Interviewer: The target is a bacterial YbaK/prolyl-tRNA synthetase associated region, with this sequence: MNDIYKILKDLGISFKEYNHPAVFTVEEALLHKGEIDGAKIKNLFLRNKKGDKHFLFITDAFKDIDLKKLSEVTGERKLGFASLERLQKYLKLTPGSVSPLGIINDVSKEVTILLDKELLYNNDKLNFHPNINTSTIQISKDDFYKFLRWAGNEVKEIEI

The starting minibinder is: MTEEEERIIRNPLLYTTAITVVWEYDGLPDEEIFEKLRKLFPFIGEELLRKMFKVLKEEVKRMKQ

The predicted pose of the binder on its target:
């Protein structure tokens, strides 16, 4: 579970960690946003219509999601959100704990990472939860690429 | 959608699980879906969670059209 910190350390990836309350009200979330630079990210676990291909879409937390456009750029017929059962099967993640770093649990490398080019073009630092809702860690964009290369899953950089 | 509602829907920790649940159980009575969200996020106040559910339900409808 929190092997993420060990992996980052073993890879020589420096990170900053920010501890915060488990849940913010809307006002608290807005105030806390101003104290951390870099991009906040969200990630969505998706599947094609047939259900035999799975994707982890990584983008800016504030970007609107357009599944039709994602289907077009990936060449998949109709992308949708994968079930909580599939999330547990492929990434071993529980509800409420999805993170791009959870890709380490995909030992078979069956999940394709869809990486939003705009996220990385616009930001030098990325912020995400390390599977804990009371912590946010920040790493550089170059170190995020280093992590993804180490993970070994297929990465498609997309414009969306 | 209000600025506040947009901020709620953009909270990455909440959004990814919540949108998946609303998508997965689309078609069930609203209160049943909401109760699944309440069980997943017991630390979130009911008023905030209902605002989030309303926004996500509309988003899922748009995505499935």
């Amino acid at each position: 579970m929190n092997d993420i910190y060990k992996i980052l350390k073993d890879l020589g990836i420096s990170f900053k960690e920010y501890n915060h309350p488990a849940v913010f009200t809307v006002e608290e979330a807005l105030l806390h946003k101003g104290e951390i630079d870099g991009a906040k990210i969200k990630n969505l676990f998706l599947r094609n219509k047939k259900g035999d291909k799975h994707f982890l879409f990584i983008t800016d937390a504030f970007k609107d999601i357009d599944l039709k456009k994602l289907s077009e750029v990936t060449g998949e017929r109709k992308l949708g959100f994968a079930s909580l059962e599939r999330l547990q099967k492929y990434l071993k993640l529980t509800p409420g704990s999805v993170s791009p770093l959870g890709i380490i649990n995909d030992v078979s490398k069956e999940v394709t990472i869809l990486l939003d080019k705009e996220l990385l073009y616009n930001n030098d630092k990325l912020n995400f939860h390390p599977n804990i809702n009371t912590s946010t860690i920040q790493i550089s964009k170059d170190d995020f690429y280093k992590f993804l290369r180490w993970a070994g899953n297929e990465v498609k950089e997309i414009e969306i | 959608m209000t600025e506040e509602e947009e901020r709620i829907i953009r909270n990455p920790l909440l959004y990814t699980t919540a949108i998946t649940v609303v998508w997965e159980y689309d078609g069930l009575p609203d209160e049943e879906i909401f109760e699944k969200l309440r069980k997943l996020f017991p630390f979130i106040g009911e008023e905030l969670l209902r605002k989030m559910f309303k926004v996500l339900k509309e988003e899922v409808k748009r995505m499935k059209q």

How does it sit?

Designer: Mostly on its second helix, which runs from P12, against target I41, K42 and A61, to W23 and E24, beside the target loop around F81. All structures and binding effects here are computed predictions, with no experimental measurements behind them.

Interviewer: The first step changes binder P to K at position 12 and E to R at 59.

Designer: P12 rests on target I41, K42 and A61; E59 has no steady contact. The variant is predicted to bind much more weakly, with no reliable pose. A long, positive lysine may fit poorly beside target K42.

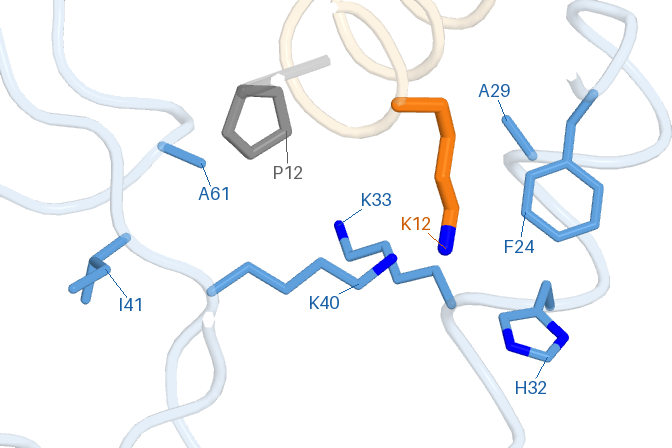
P to K at 12, overlaid on the earlier pose near target K40, I41 and A61, with the old side chain gray, the new orange and target residues blue. Dashes in these pictures mark polar contacts in a single prediction; some don't hold up in repeat predictions, and the text doesn't count them.

Interviewer: What about W to E at 23 and E to R at 24?

Designer: W23 covers target L67, G80 and F81, while E24 touches S83 and hydrogen-bonds to the L84 backbone. Predicted binding is far weaker, and no placement is convincing. Losing both the greasy cover and the hydrogen bond could explain it.

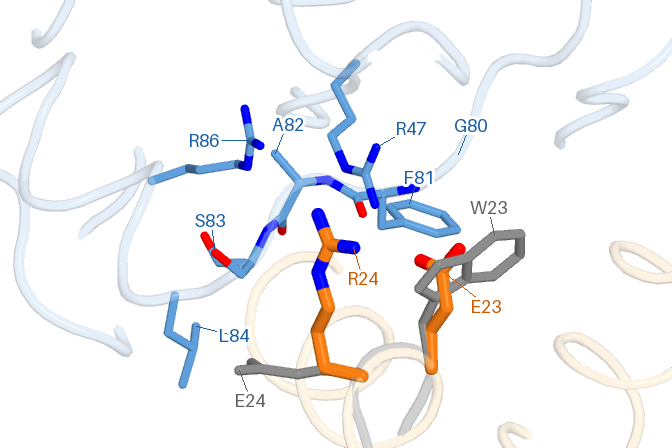
W to E at 23 and E to R at 24, overlaid on the earlier pose near target F81, S83 and L84.

Interviewer: And P to Q at 12, with E to S at 59?

Designer: These replace the same nestled proline and idle glutamate. The pair is predicted to bind much more weakly. Q12 reaches target I41 and H129, but the binder shifts, losing its packing on L44 and L84. Proline's compact ring may help seat the helix.

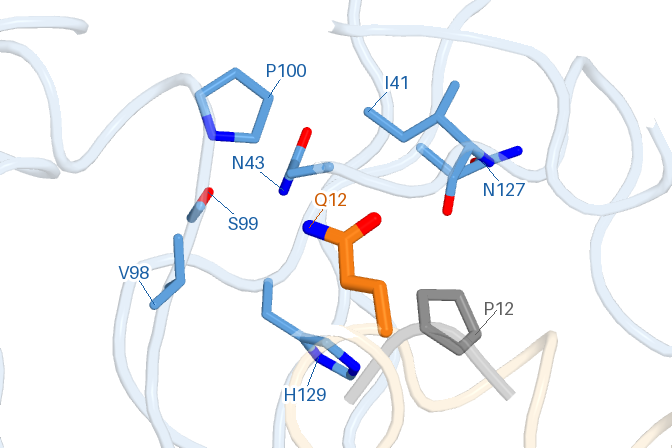
P to Q at 12, with target I41 and H129.

Interviewer: Next, Y to V at 15 and V to N at 21.

Designer: Y15 lies on target K42 and L44, and V21 on L84. The prediction is much weaker binding, without a dependable pose. Both mutations plausibly remove nonpolar packing.

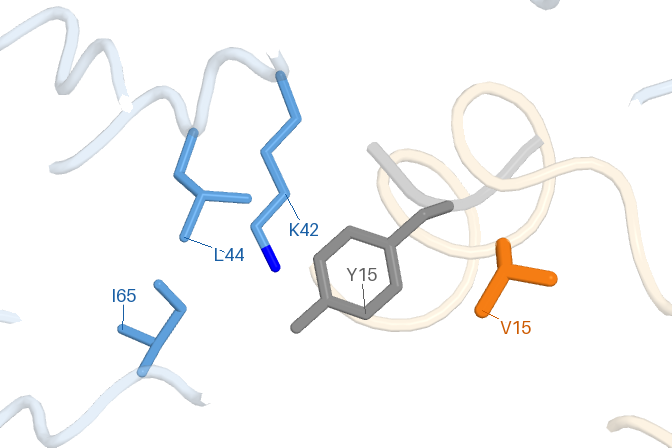
Y to V at 15, with target K42, L44 and I65.

Interviewer: Suppose P becomes I at 12 and L becomes I at 13?

Designer: P12 sits by target I41, and L13 on H129 and N133. This is predicted to bind more weakly. The pose moves, I12 finds no steady partner and I13 keeps only H129, suggesting that greasiness cannot substitute for shape.

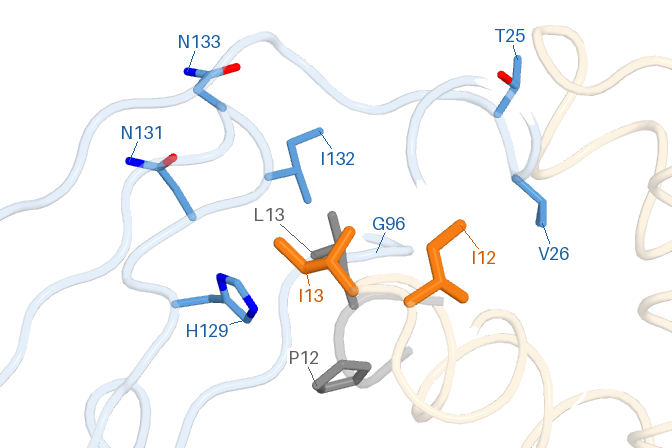
P to I at 12 and L to I at 13, with target H129 and N133.

Interviewer: How about E to Y at 24 and I to G at 44?

Designer: E24 bonds to the target's L84 backbone; binder I44 has no steady contact. Binding is expected to be far weaker, and the pose is uncertain. Tyrosine may not reproduce that bond, and glycine may loosen the binder's loop.

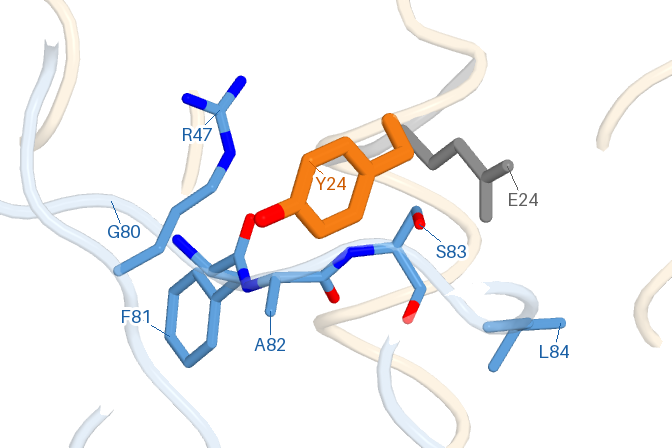
E to Y at 24, overlaid on the earlier pose near target S83 and L84.

Interviewer: Then comes I to H at 8, with F to L at 43.

Designer: I8 has no regular partner, and F43 touches target V23. The variant is predicted to bind more weakly. H8 meets target T25 and other residues gain F24, while L43 only grazes A22. These contacts leave the decline unexplained.

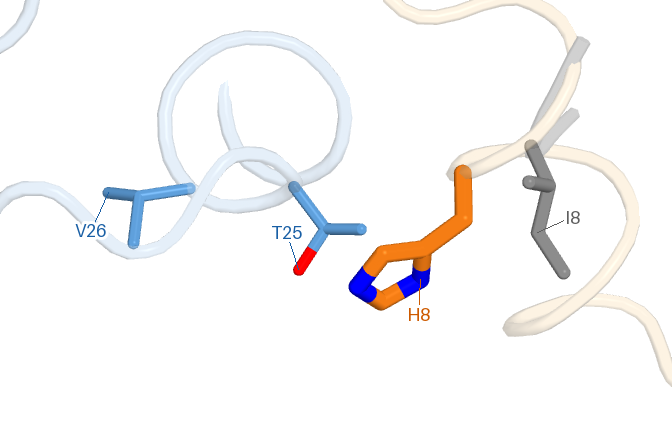
I to H at 8, with target T25 and V26.

Interviewer: What of T to I at 16 and E to D at 24?

Designer: T16 touches target L44, and E24 bonds to the L84 backbone. Weaker binding is predicted. I16 adds target F45, L87 and L93, but D24 loses the hydrogen bond, probably because it is too short.

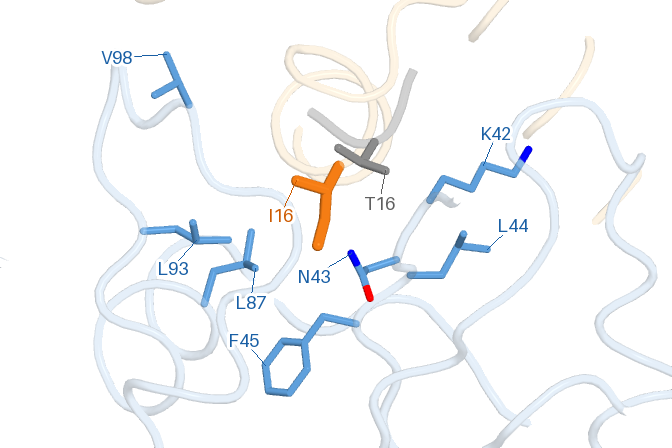
T to I at 16, with target L44, F45, L87 and L93.

Interviewer: Now E to K at 6 and T to S at 16.

Designer: E6 has no steady contact; T16 leans on target L44. This is predicted to bind more tightly and becomes the running best. S16 hydrogen-bonds to the target's N43 backbone, and binder N11 and L13 gain E27 and F24. A smaller side chain may bring the hydroxyl within reach, though K6 could contribute without touching the target.

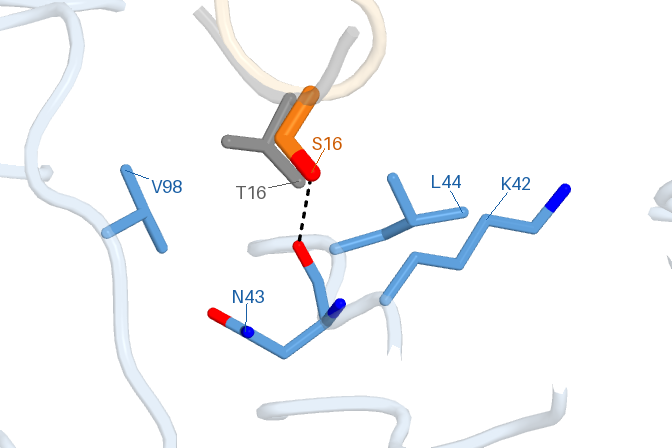
T to S at 16, with target N43, L44 and V98.

Interviewer: On that design, Y to F at 15 and W to E at 23?

Designer: Y15 packs against target K42 and L44, and W23 against L67, G80 and F81. Predicted binding is weaker than the running best's. In a shifted pose, F15 keeps its partners and adds I65, while E23 retains only F81. That makes the lost tryptophan the likelier cause.

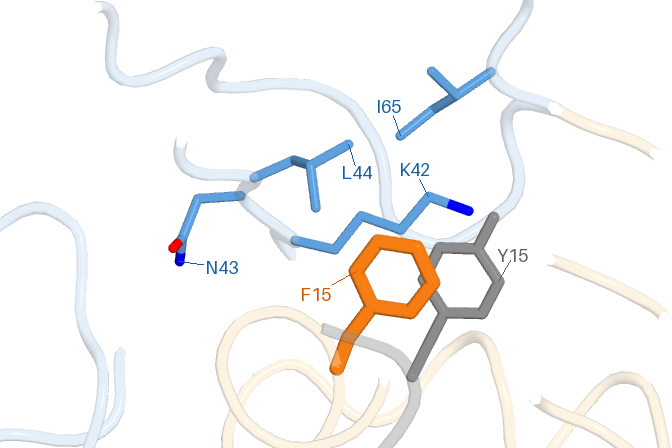
Y to F at 15, with target K42, L44 and I65.

Interviewer: And N to E at 11, with T to L at 17?

Designer: N11 touches target F24 and hydrogen-bonds to E27; T17 touches P95 and bonds to the G96 backbone. The pair is predicted to bind more weakly. E11 forms a salt bridge with target K40, and L17 packs against L84 and P95, apparently too little return for the lost hydrogen bonds.

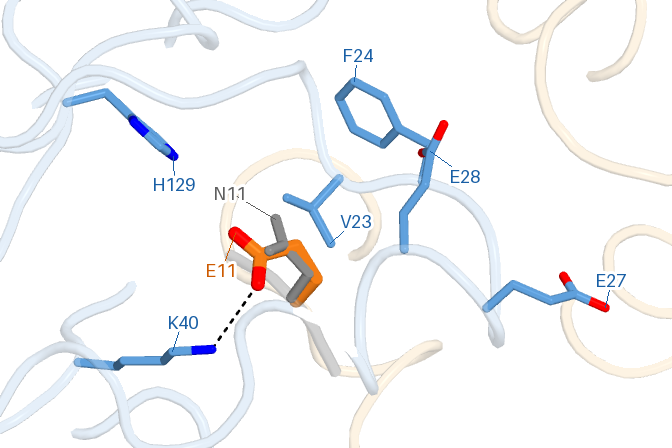
N to E at 11, with target F24, E27 and K40.

Interviewer: What happens with L to H at 13 and T to Y at 20?

Designer: L13 now contacts target F24, G96, S97, H129 and N133; T20 touches S83 and L84. Binding is modelled as weaker. Y20 packs widely and bonds to the target's F45 backbone, but H13 keeps only G96 and N133, and binder N11 loses E27. Those losses may outweigh the tyrosine's gains.

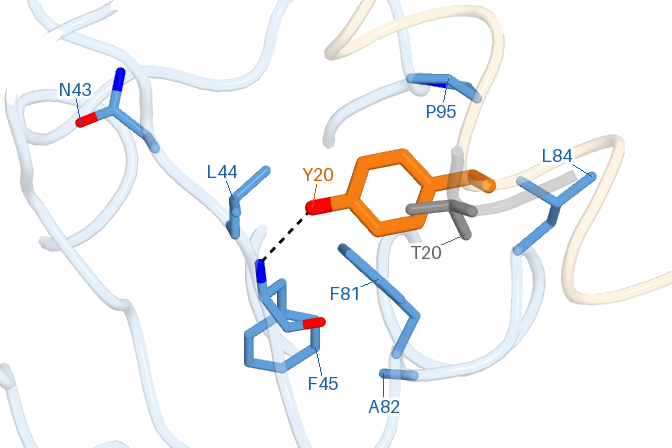
T to Y at 20, with target F45, F81, L84 and P95.

Interviewer: Next is L to I at 40 and F to Q at 43.

Designer: L40 rests on target P95, and F43 now on target F24. The variant is predicted to bind more tightly, so it takes over as the running best. Both positions keep their partners, while binder S16 gains V98, binder F41 gains G96 and L13 leaves F24. A subtle repacking may be responsible, but neither mutation can be credited alone.

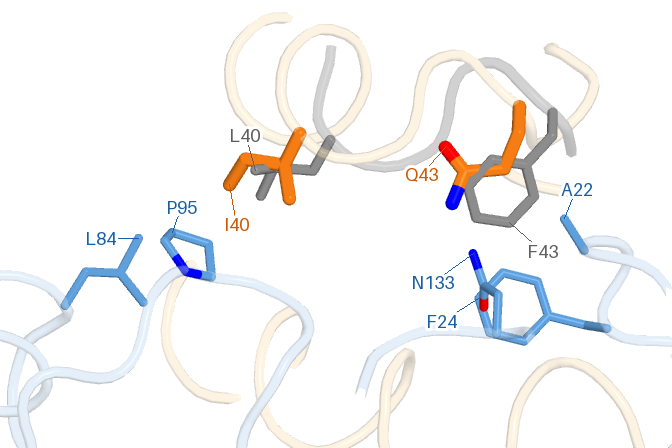
L to I at 40 and F to Q at 43, with target F24 and P95.

Interviewer: From there, L to F at 13 and S to I at 16?

Designer: L13 lies between target G96, S97, H129 and N133; S16 bonds to the N43 backbone and touches V98. Much weaker binding is predicted. F13 reaches V98 and I132, and I16 reaches F45 and L87, but both S16's and T17's backbone bonds vanish. The added bulk probably displaces the helix.

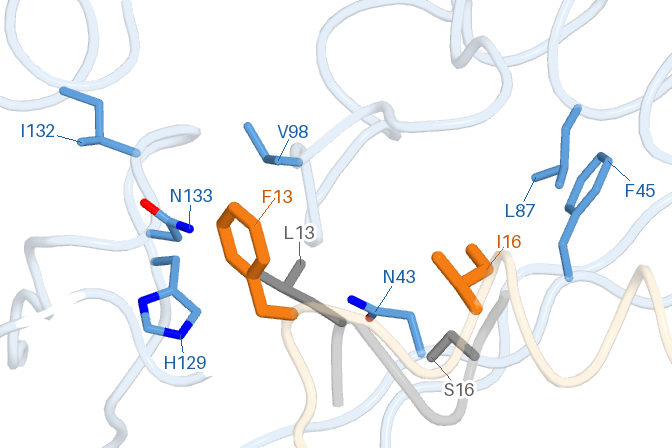
L to F at 13 and S to I at 16, with target N43, F45, V98 and H129.

Interviewer: What about L to Q at 13 and F to T at 41?

Designer: L13 and F41 both touch target G96, with L13 extending to H129. This is predicted to bind more weakly. Q13 bonds to the target's N131 backbone but leaves G96 and S97, and T41 loses steady contact. That loop seems to favor nonpolar cover.

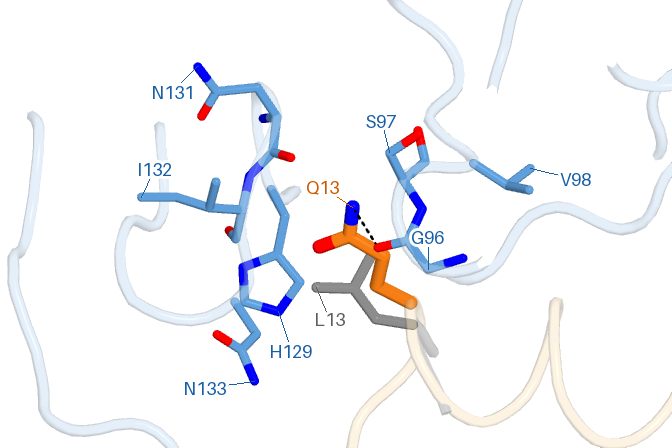
L to Q at 13, with target H129, N131 and I132.

Interviewer: And Q back to F at 43, with M to L at 63?

Designer: Q43 touches target F24; M63 sits on I65, L67 and F81. The prediction is weaker binding. Both replacements keep those partners, and other contacts come and go, so the cause is unclear.

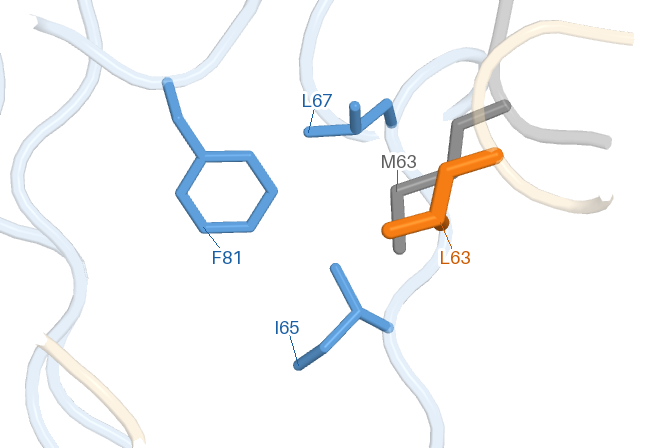
M to L at 63, with target I65, L67 and F81.

Interviewer: Take I to T at 8 and Y to L at 15.

Designer: I8 now packs against target F24 and T25, and Y15 against K42 and L44. The pair is predicted to bind far more weakly. T8 moves to target V26 and L30, and L15 has no steady contact. Position 15 may need a ring's reach.

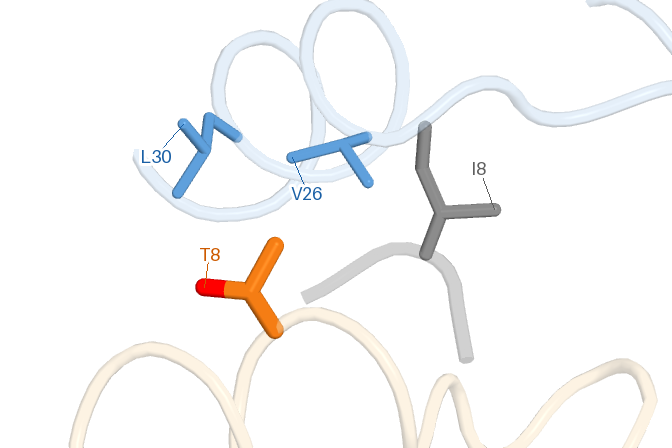
I to T at 8, with the old binder overlaid on the new pose near target V26 and L30.

Interviewer: How does Y to G at 15 fare with E to R at 24?

Designer: Y15 covers target K42 and L44, and E24 bonds to the L84 backbone. Predicted binding is much weaker. The binder shifts, G15 makes no lasting contact, and R24 bonds to the F81 backbone but lies near target R47. Lost packing and charge repulsion probably both matter.

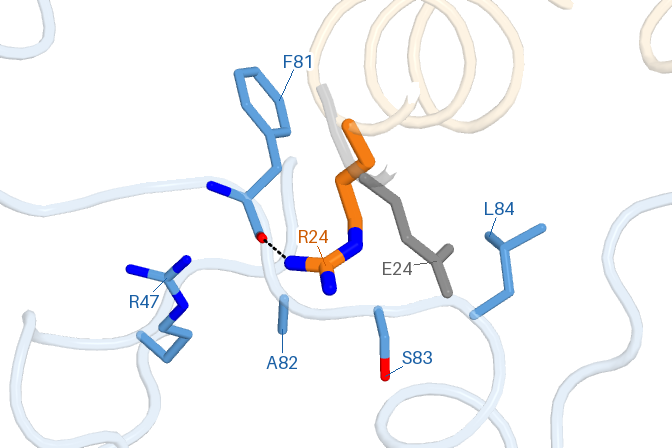
E to R at 24, with target R47, F81 and S83.

Interviewer: And W to E at 23, with I to A at 40?

Designer: W23 spans target L67, G80 and F81; I40 touches P95. This is predicted to bind much more weakly. A40 keeps P95, but E23 holds only F81, and the shifted binder loses S16's hydrogen bond. A carboxylate likely suits this nonpolar patch poorly.

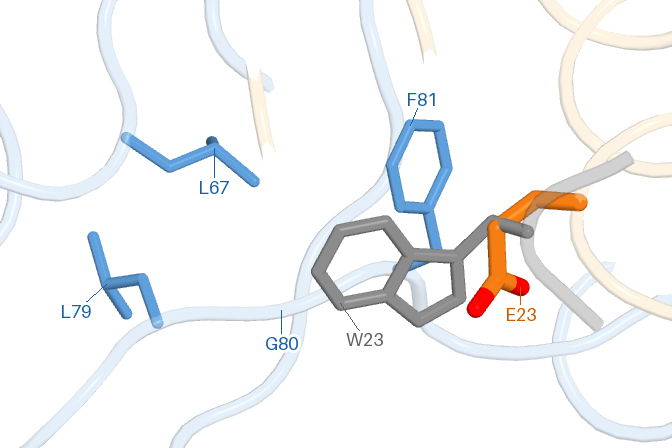
W to E at 23, with target L67, G80 and F81.

Interviewer: Which design comes out best overall?

Designer: The one carrying E to K at 6, T to S at 16, L to I at 40 and F to Q at 43. It is predicted to bind much more tightly than the start, with a confidently modelled interface. Its sequence is: MTEEEKRIIRNPLLYSTAITVVWEYDGLPDEEIFEKLRKIFPQIGEELLRKMFKVLKEEVKRMKQ

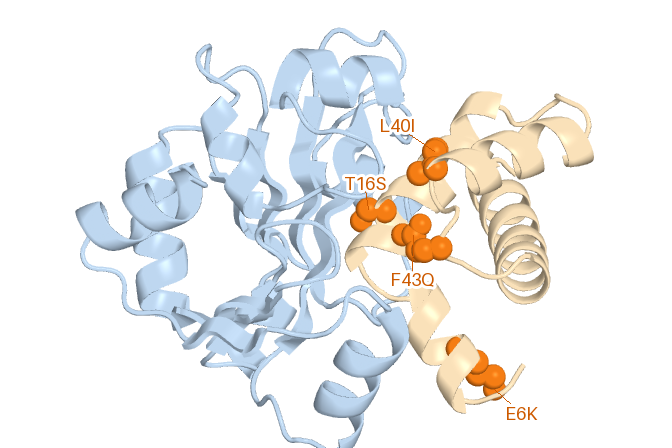
The final complex, with the target pale blue, the binder pale orange and side chains that differ from the start as orange spheres.

Interviewer: So what does this target want from a binder?

Designer: Mutations came in pairs, so single preferences are inferences. The predictions favor a closely seated second helix, with proline at 12 against target I41, leucine at 13 between G96 and H129, an aromatic ring at 15 over K42 and L44, and tryptophan at 23 on L67 and F81.

They also favor hydrogen bonds to the target backbone: serine at 16 to N43, threonine at 17 to G96 and glutamate at 24 to L84. Around that core, binder N11 bonds to target E27, I8 and Q43 meet F24, I40 covers P95, and M63 joins the F81 patch.

They disfavor replacing P12 or L13, extra bulk at 16, losing the ring at 15, an acid at 23, and a shorter, aromatic or positive residue at 24. New contacts seldom appear to repay the loss of these anchors.